# Minibinder mutants against an OmpH family outer membrane protein

Target, an OmpH family outer membrane protein from the Bacteroidota/Chlorobiota group: MSQTKVGYIDSKKIIDGMQDSRDAKARLDNQVTEWQTELKVLEDSLQNMKDDFEKKKLILTDQLKEQTETQIKNLETRVINFRTEKFGENGEYFQKQTEFMKPVLDKVFKAIEIVAKDGNYDYVFDRSSEIMLLYVNENYDLTLKVINTLEGK

Starting binder: MSVREFLFLARFMYRMAIESAVGDDDDREELRRAYEEIQRSAGGNPEELIEILERLLRENPDNPFVQGYLKALLRQLAQ

Modelled complex:
Amino acid sequence: MSQTKVGYIDSKKIIDGMQDSRDAKARLDNQVTEWQTELKVLEDSLQNMKDDFEKKKLILTDQLKEQTETQIKNLETRVINFRTEKFGENGEYFQKQTEFMKPVLDKVFKAIEIVAKDGNYDYVFDRSSEIMLLYVNENYDLTLKVINTLEGK
Amino acid sequence: MSVREFLFLARFMYRMAIESAVGDDDDREELRRAYEEIQRSAGGNPEELIEILERLLRENPDNPFVQGYLKALLRQLAQ
């Protein structure tokens, strides 16, 4: 009689409990906060320029209107470029995310493999995944064993 | 990298991006669609994953947020 053995983990609990995960997340959060502060300055400058233009446009010459509209467009472009440079195609956000967090995730994946093999599990499901698990046998919850493995126990 | 390792990474990166204050509502909705397409590839091999990522890049040319996510994932597959 063949028996399929299925285990469960809570990957969020495992990752959140790791000091190097918390350190890496703090580094990324600090970087994002710095970028968001810089972006806020640019966005506020743009809004102030637009508001000032609306107050004055009826008394401006056509030449001064056009010059001001060009300055507004240049600042709009600068806001877009900042977002792309930090969060876009060749931007820093997702690259730093993998740089800081991938070593942590690699450790977690290896620890899951060790625990699963030691217990002869065929499958390990993540309880925090999109799969809705309506019942779990808590005896097959491997979360603490994975945490212990990560801590060198 | 195995496909399962890749899908685990892709899910974590997606969730982390959604939980941050990065991107507007449209950026996040398009990222969700790309992420779900990647997750539906659970039976694929690395070459199929690359094809899916490259297709999604072509389908979302004007969303830098989606472009950034997909490019980072492609770099991980290339290692």
């Amino acid at each position: 009689m063949s028996q399929t053995k299925v285990g469960y983990i809570d990957s969020k609990k495992i990752i959140d409990g790791m000091q190097d995960s918390r350190d890496a997340k703090a580094r990324l959060d600090n970087q994002v906060t710095e970028w968001q502060t810089e972006l806020k300055v640019l966005e506020d400058s743009l809004q102030n320029m637009k508001d000032d233009f609306e107050k004055k446009k009826l008394i401006l010459t056509d030449q001064l209107k056009e010059q001001t509209e060009t300055q507004i467009k240049n600042l709009e472009t600068r806001v877009i470029n900042f977002r792309t440079e930090k969060f876009g195609e060749n931007g820093e956000y997702f690259q730093k995310q993998t740089e800081f967090m991938k070593p942590v995730l690699d450790k977690v994946f290896k620890a899951i493999e060790i625990v699963a093999k030691d217990g002869n599990y065929d499958y390990v499901f993540d309880r925090s995944s999109e799969i809705m698990l309506l019942y779990v046998n808590e005896n097959y919850d491997l979360t603490l064993k994975v945490i212990n493995t990560l801590e060198g126990k | 990298m195995s496909v399962r390792e890749f899908l685990f990474l892709a899910r974590f990166m997606y969730r982390m991006a959604i939980e941050s204050a990065v991107g507007d509502d449209d950026d996040r909705e398009e990222l969700r669609r790309a992420y779900e397409e990647i997750q539906r590839s659970a039976g694929g091999n690395p070459e199929e994953l690359i094809e899916i990522l490259e297709r999604l890049l072509r389908e979302n040319p004007d969303n830098p947020f989606v472009q950034g996510y997909l490019k980072a994932l492609l770099r991980q597959l290339a290692q």

All structures and binding effects described here were computed rather than measured.

## The surface around target Phe94

When mutant 1 changed binder tyrosine 35 to isoleucine and tyrosine 69 to lysine, the predicted verdict for binding was severe impairment. In the starting design, Tyr35 on the second helix only grazed target Glu130, while Tyr69 on the fourth lay against target Phe94. The mutant could not be placed reliably on the target. Lysine may be a poor partner for an aromatic ring, though either mutation could have been responsible.

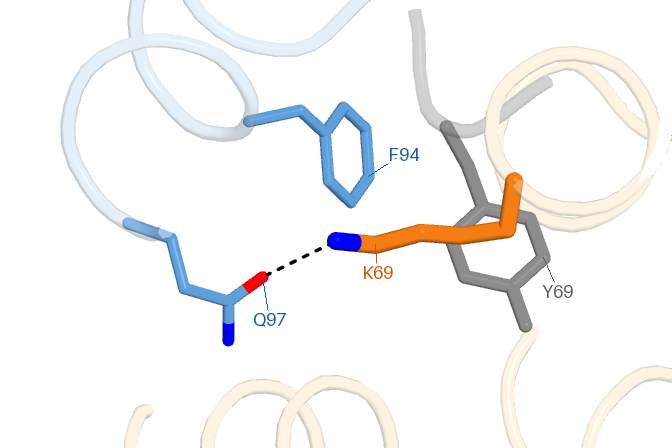
Tyrosine 69 to lysine near target Phe94 and Gln97, with the old side chain gray, the new one orange and target residues blue. In every panel, a dashed line is a polar contact in that particular model; the discussion ignores those that don't recur across predictions.

With glutamine 67 to alanine and tyrosine 69 to phenylalanine, mutant 2 was predicted to bind about as tightly as the starting design, which was kept. Binder residue 67 still touched target Glu89, and Phe69 still met target Phe94, although binder Ala17 no longer did. Neither the amide nor the hydroxyl seemed essential here.

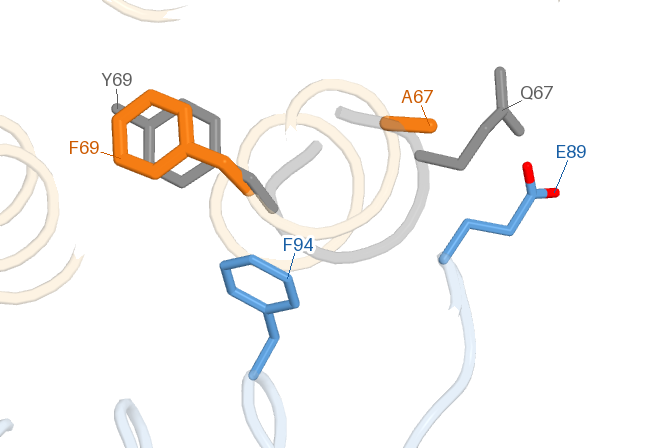
Glutamine 67 to alanine and tyrosine 69 to phenylalanine, with target Glu89 and Phe94.

## The binder's first helix and target Leu105 and Asp126

Mutant 3 combined phenylalanine 8 to tryptophan, arginine 11 to asparagine, phenylalanine 65 to asparagine and alanine 72 to valine. The predicted outcome was a loss of affinity. Binder Trp8 extended its position's reach to target Ile15, Phe109 and Ile112, and binder Val72 reached target Thr98. However, binder residue 11 lost its salt bridge to target Asp126, residue 65 nearly left target Phe94, and hydrogen bonds to target Gln36 and Asn90 disappeared. The added hydrophobic contact apparently did not compensate.

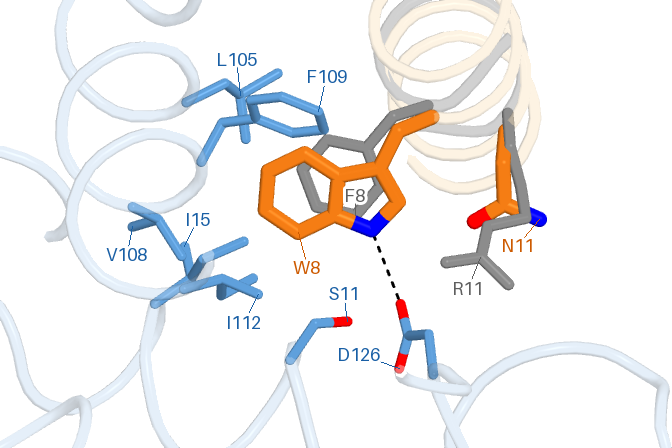
Phenylalanine 8 to tryptophan and arginine 11 to asparagine, with target Ile15, Leu105, Phe109, Ile112 and Asp126.

When mutant 4 changed phenylalanine 8 to histidine and aspartate 27 to tryptophan, predicted binding was essentially unchanged. Binder His8 traded contact with target Ser11, Leu105 and Val108 for contact with Phe109 and a hydrogen bond to Asp126. On the binder's second helix, Trp27 rested against target Arg83 in place of a salt bridge. These exchanges may have balanced out.

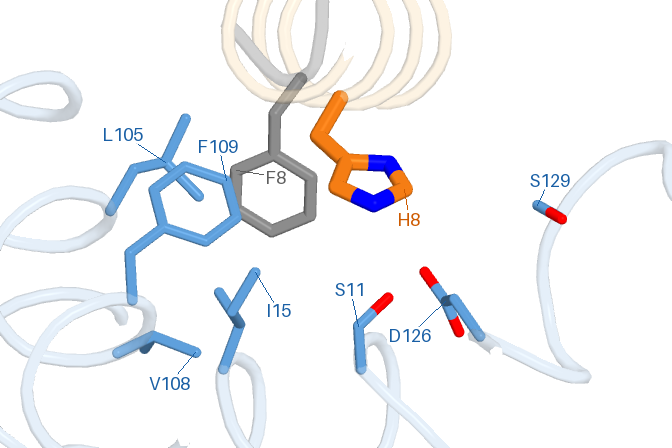
Phenylalanine 8 to histidine, with target Ser11, Leu105, Val108, Phe109 and Asp126.

With leucine 9 to isoleucine and arginine 11 to asparagine, the modelled complex of mutant 5 seemed about as tightly bound as the starting design. Binder Ile9 stayed on target Leu105 and also reached Lys102. Binder Asn11 again made no salt bridge to target Asp126, so losing that bridge was probably not the whole explanation for mutant 3.

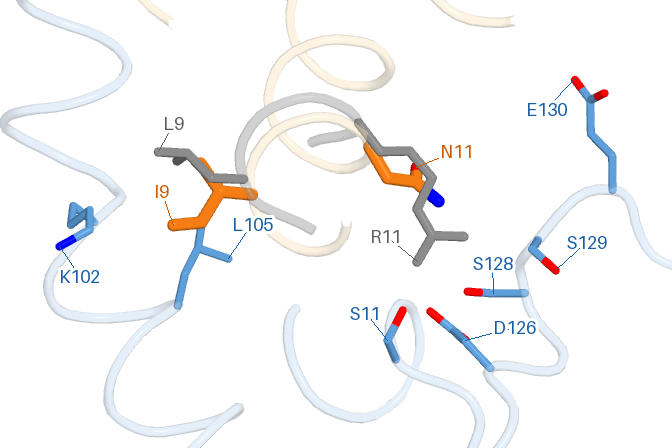
Leucine 9 to isoleucine and arginine 11 to asparagine, with target Lys102, Leu105, Asp126 and Ser129.

## The region from target Arg83 to Phe94

Mutant 6 combined aspartate 24 to glutamate with glutamine 67 to valine. The predicted outcome was a gain of affinity, making it the best design so far. In a binder loop, Asp24 had lacked a stable partner, whereas the longer Glu24 formed a salt bridge with target Arg83, despite lying near the like-charged target Glu43. Binder Val67 kept the contact with target Glu89, and binder Phe65 shifted from target Phe94 to Phe87. Both mutations were carried forward, their contributions unseparated.

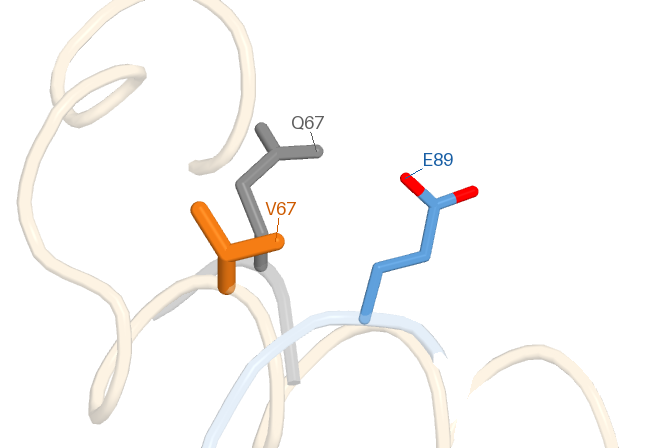
Glutamine 67 to valine, with target Glu89.

When mutant 7 changed tyrosine 69 to leucine and alanine 72 to phenylalanine, predicted binding fell far below that of mutant 6. Both binder positions had rested on target Phe94, and the mutant had no reliable binding arrangement. Removing the ring at 69, crowding the space at 72, or both may have spoiled the fit.

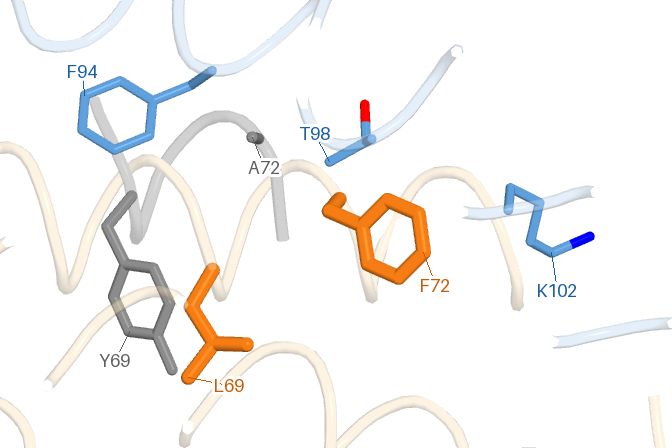
Tyrosine 69 to leucine and alanine 72 to phenylalanine, with target Phe94, Thr98 and Lys102.

With leucine 57 to isoleucine and tyrosine 69 to phenylalanine, mutant 8 was predicted to bind more loosely than mutant 6. Binder residue 57, on the third helix, had no lasting target contact in either form, and Phe69 stayed on target Phe94. Elsewhere, binder Pro64 gained contact with target Gly88 and Glu89, while the first helix lost contacts with target Ile15, Thr98 and Leu105. Because mutant 2 had tolerated Phe69, an indirect effect of Ile57 was possible, but the contacts did not settle the cause.

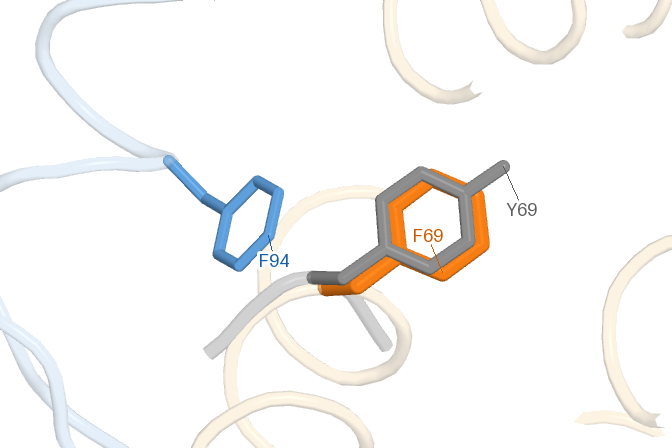
Tyrosine 69 to phenylalanine, with target Phe94.

## The two ends of the interface

Mutant 9 combined methionine 1 to histidine, phenylalanine 8 to arginine, arginine 11 to aspartate and alanine 21 to phenylalanine. The predicted outcome was a large loss of affinity. Binder Arg8 took over the salt bridge to target Asp126 from residue 11, but gave up target Ser11, Ile15 and Leu105. Binder His1 only brushed target Lys102, and Phe21 lost the loop's backbone hydrogen bond to target Gln36. Relocating the bridge apparently could not offset losses at both ends.

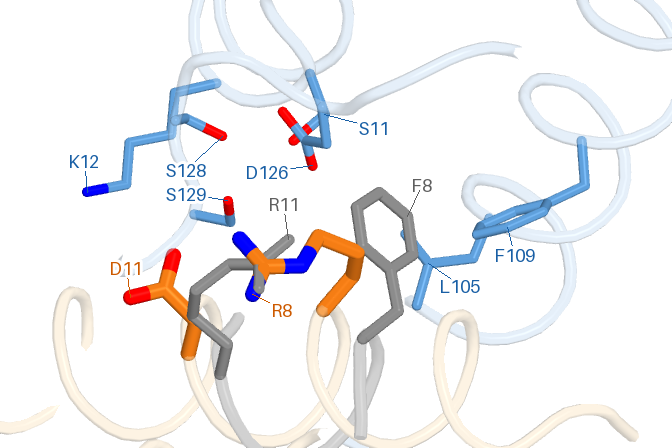
Phenylalanine 8 to arginine and arginine 11 to aspartate, with target Lys12, Leu105, Phe109 and Asp126.

When mutant 10 changed serine 20 to alanine and phenylalanine 65 to tryptophan, binding was predicted to stay about level with mutant 6, which was kept. Binder Ala20 replaced a hydrogen bond to target Tyr93 with packing on Val32 and Tyr93 and a backbone hydrogen bond to Gln36. Binder Trp65 spread from target Phe87 onto Tyr93 and Phe94. Contacts lost between the binder's first helix and target Ile15 and Leu105 may have cancelled any benefit.

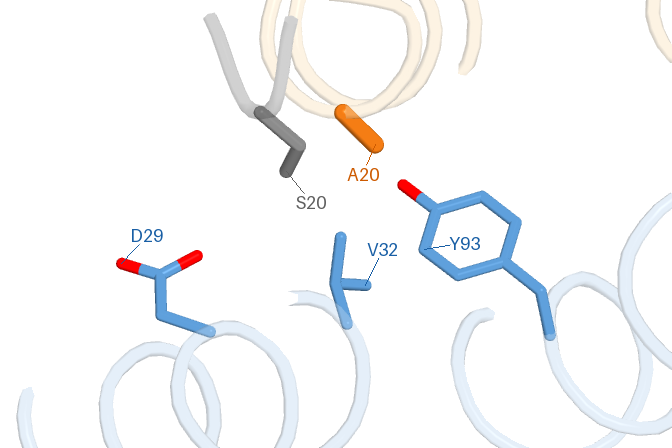
Serine 20 to alanine, with target Asp29, Val32 and Tyr93.

With glutamate 24 to phenylalanine and proline 64 to glutamate, the modelled complex of mutant 11 seemed more loosely bound than mutant 6. Binder Phe24 touched target Arg83 but could not form the salt bridge. Binder Glu64 kept proline's contact with Arg83 and added hydrogen bonds to target Thr84. The lost charge pair, or the loss of a rigid proline at the start of the fourth helix, may have outweighed them.

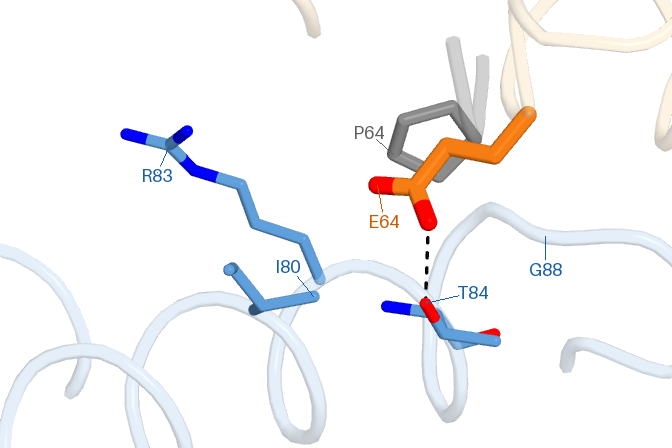
Proline 64 to glutamate, with target Arg83 and Thr84.

Mutant 12 combined phenylalanine 8 to valine with phenylalanine 65 to tyrosine. The predicted outcome was a gain of affinity, and both mutations joined the best design so far. Binder Val8 stayed on target Leu105 and Phe109 while leaving Ser11 and Ile15. Binder Tyr65 kept target Phe87 and added Arg83, a plausible partner for a ring with a polar edge. Which mutation mattered more was unresolved, but position 8 evidently did not require a large side chain.

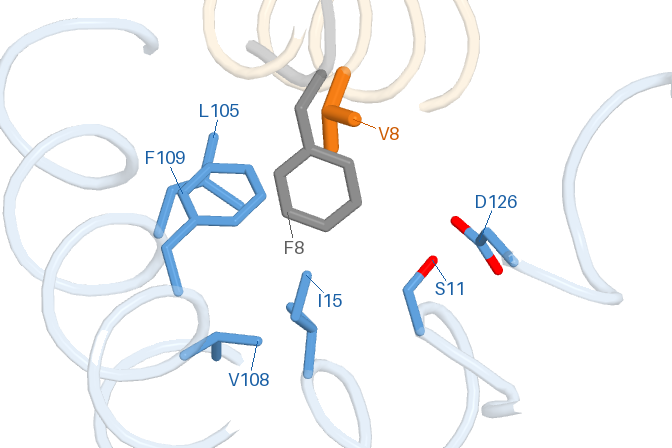
Phenylalanine 8 to valine, with target Ser11, Ile15, Leu105 and Phe109.

## Target Lys25, Lys102 and Asp106

When mutant 13 changed glutamate 5 to lysine, phenylalanine 12 to glutamate, lysine 71 to arginine and glutamine 76 to glutamate, predicted binding improved over mutant 12. All four were carried forward. Binder Lys5 kept target Phe109, reached Leu105 and paired with Asp106. Binder Glu12 retained target Ile15 and Met101 and paired with Lys25, although near the like-charged Asp16. Binder Arg71 preserved the salt bridge to target Glu89, and binder Glu76 added one to target Lys102. Better charge matching was the likely reason, though no mutation was tested alone.

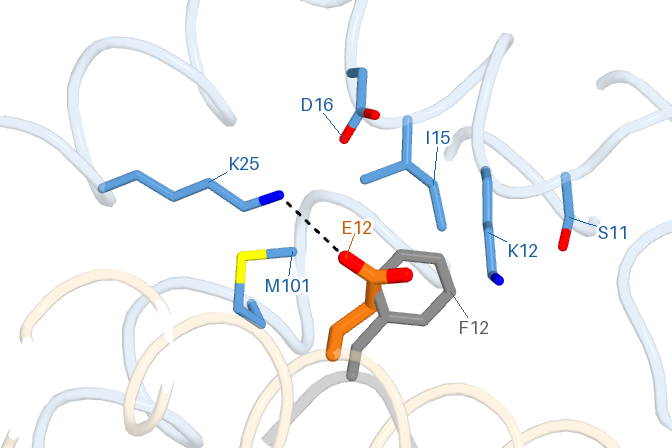
Phenylalanine 12 to glutamate, with target Ile15, Asp16, Lys25 and Met101.

With glutamate 12 to alanine and alanine 72 to methionine, mutant 14 was predicted to bind far more loosely than mutant 13. Binder Ala12 kept only target Met101, losing Ile15 and the Lys25 salt bridge. Binder Met72 added target Thr98 to Phe94, while binder Lys5 lost target Leu105 and Asp106. The missing bridges could explain the decline, as could bulk at 72 displacing the binder.

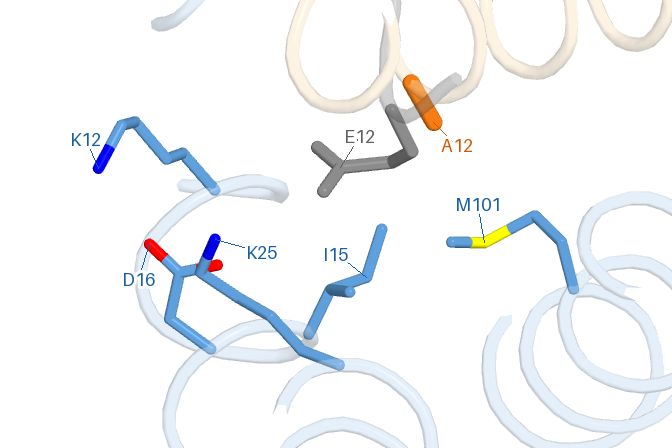
Glutamate 12 to alanine, with target Ile15, Lys25 and Met101.

Mutant 15 combined arginine 4 to isoleucine with lysine 5 to proline. The predicted outcome was a large loss of affinity, with no dependable placement on the target. Binder Arg4 had only skimmed target Phe109, whereas Lys5 had engaged Leu105, Asp106 and Phe109. Proline lacks both a charge and a backbone amide hydrogen, so it may have removed the salt bridge and distorted the first helix.

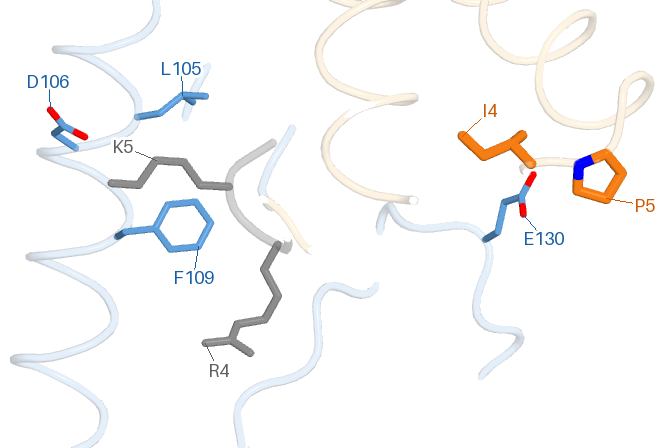
Arginine 4 to isoleucine and lysine 5 to proline, laid onto the earlier design's pose beside target Leu105, Asp106 and Phe109.

When mutant 16 changed lysine 5 to glutamate, valine 8 to alanine, tyrosine 65 to phenylalanine and glutamine 79 to alanine, the predicted verdict for binding was severe impairment. Binder Glu5 placed a negative charge beside target Asp106, and both it and Ala8 lost target Leu105. Binder Phe65 exchanged target Arg83 for Phe94, and binder Ala79 lost a hydrogen bond to target Lys102. Repulsion and thinner packing probably acted together.

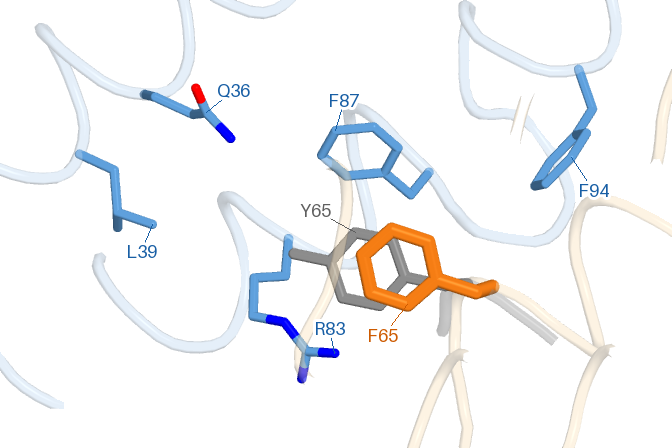
Tyrosine 65 to phenylalanine, with target Arg83, Phe87 and Phe94.

## The final design

Mutant 13 was the best overall, with a confidently modelled interface and far better predicted binding than the starting design. It carried Glu24 and Val67 from mutant 6, Val8 and Tyr65 from mutant 12, and its own Lys5, Glu12, Arg71 and Glu76.

Final binder: MSVRKFLVLAREMYRMAIESAVGEDDDREELRRAYEEIQRSAGGNPEELIEILERLLRENPDNPYVVGYLRALLRELAQ

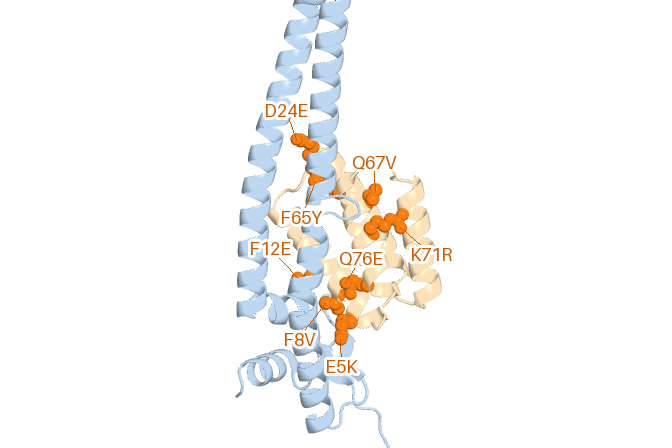
The final complex, with the target pale blue, the binder pale orange and side chains that differ from the start as orange spheres.

## What the target wants from a binder

The predictions favored a hydrophobic core of contacts. Binder Val8 and Leu9 covered target Leu105, with Val8 also on Phe109. Binder Met13, Met16 and Val22, which were never varied, lay across target Leu28, Val32, Tyr93, Phe94 and Met101. Aromatic residues suited binder position 65, by target Arg83 and Phe87, and position 69, by target Phe94, alongside a small alanine at 72.

Around this core, they favored complementary charges: positive at binder position 5 for target Asp106 and at 71 for Glu89, and negative at 12 for Lys25 and at 76 for Lys102. Glutamate at binder position 24 accompanied a predicted gain, but its bridge to target Arg83 did not persist in the final model. Binder positions 11 and 67 were more forgiving.

The predictions argued against proline or a return to glutamate at binder position 5, alanine at 12, non-aromatic residues at 69 and larger residues at 72, although each was tested only alongside other mutations. Larger rings that merely added contact brought no predicted gain.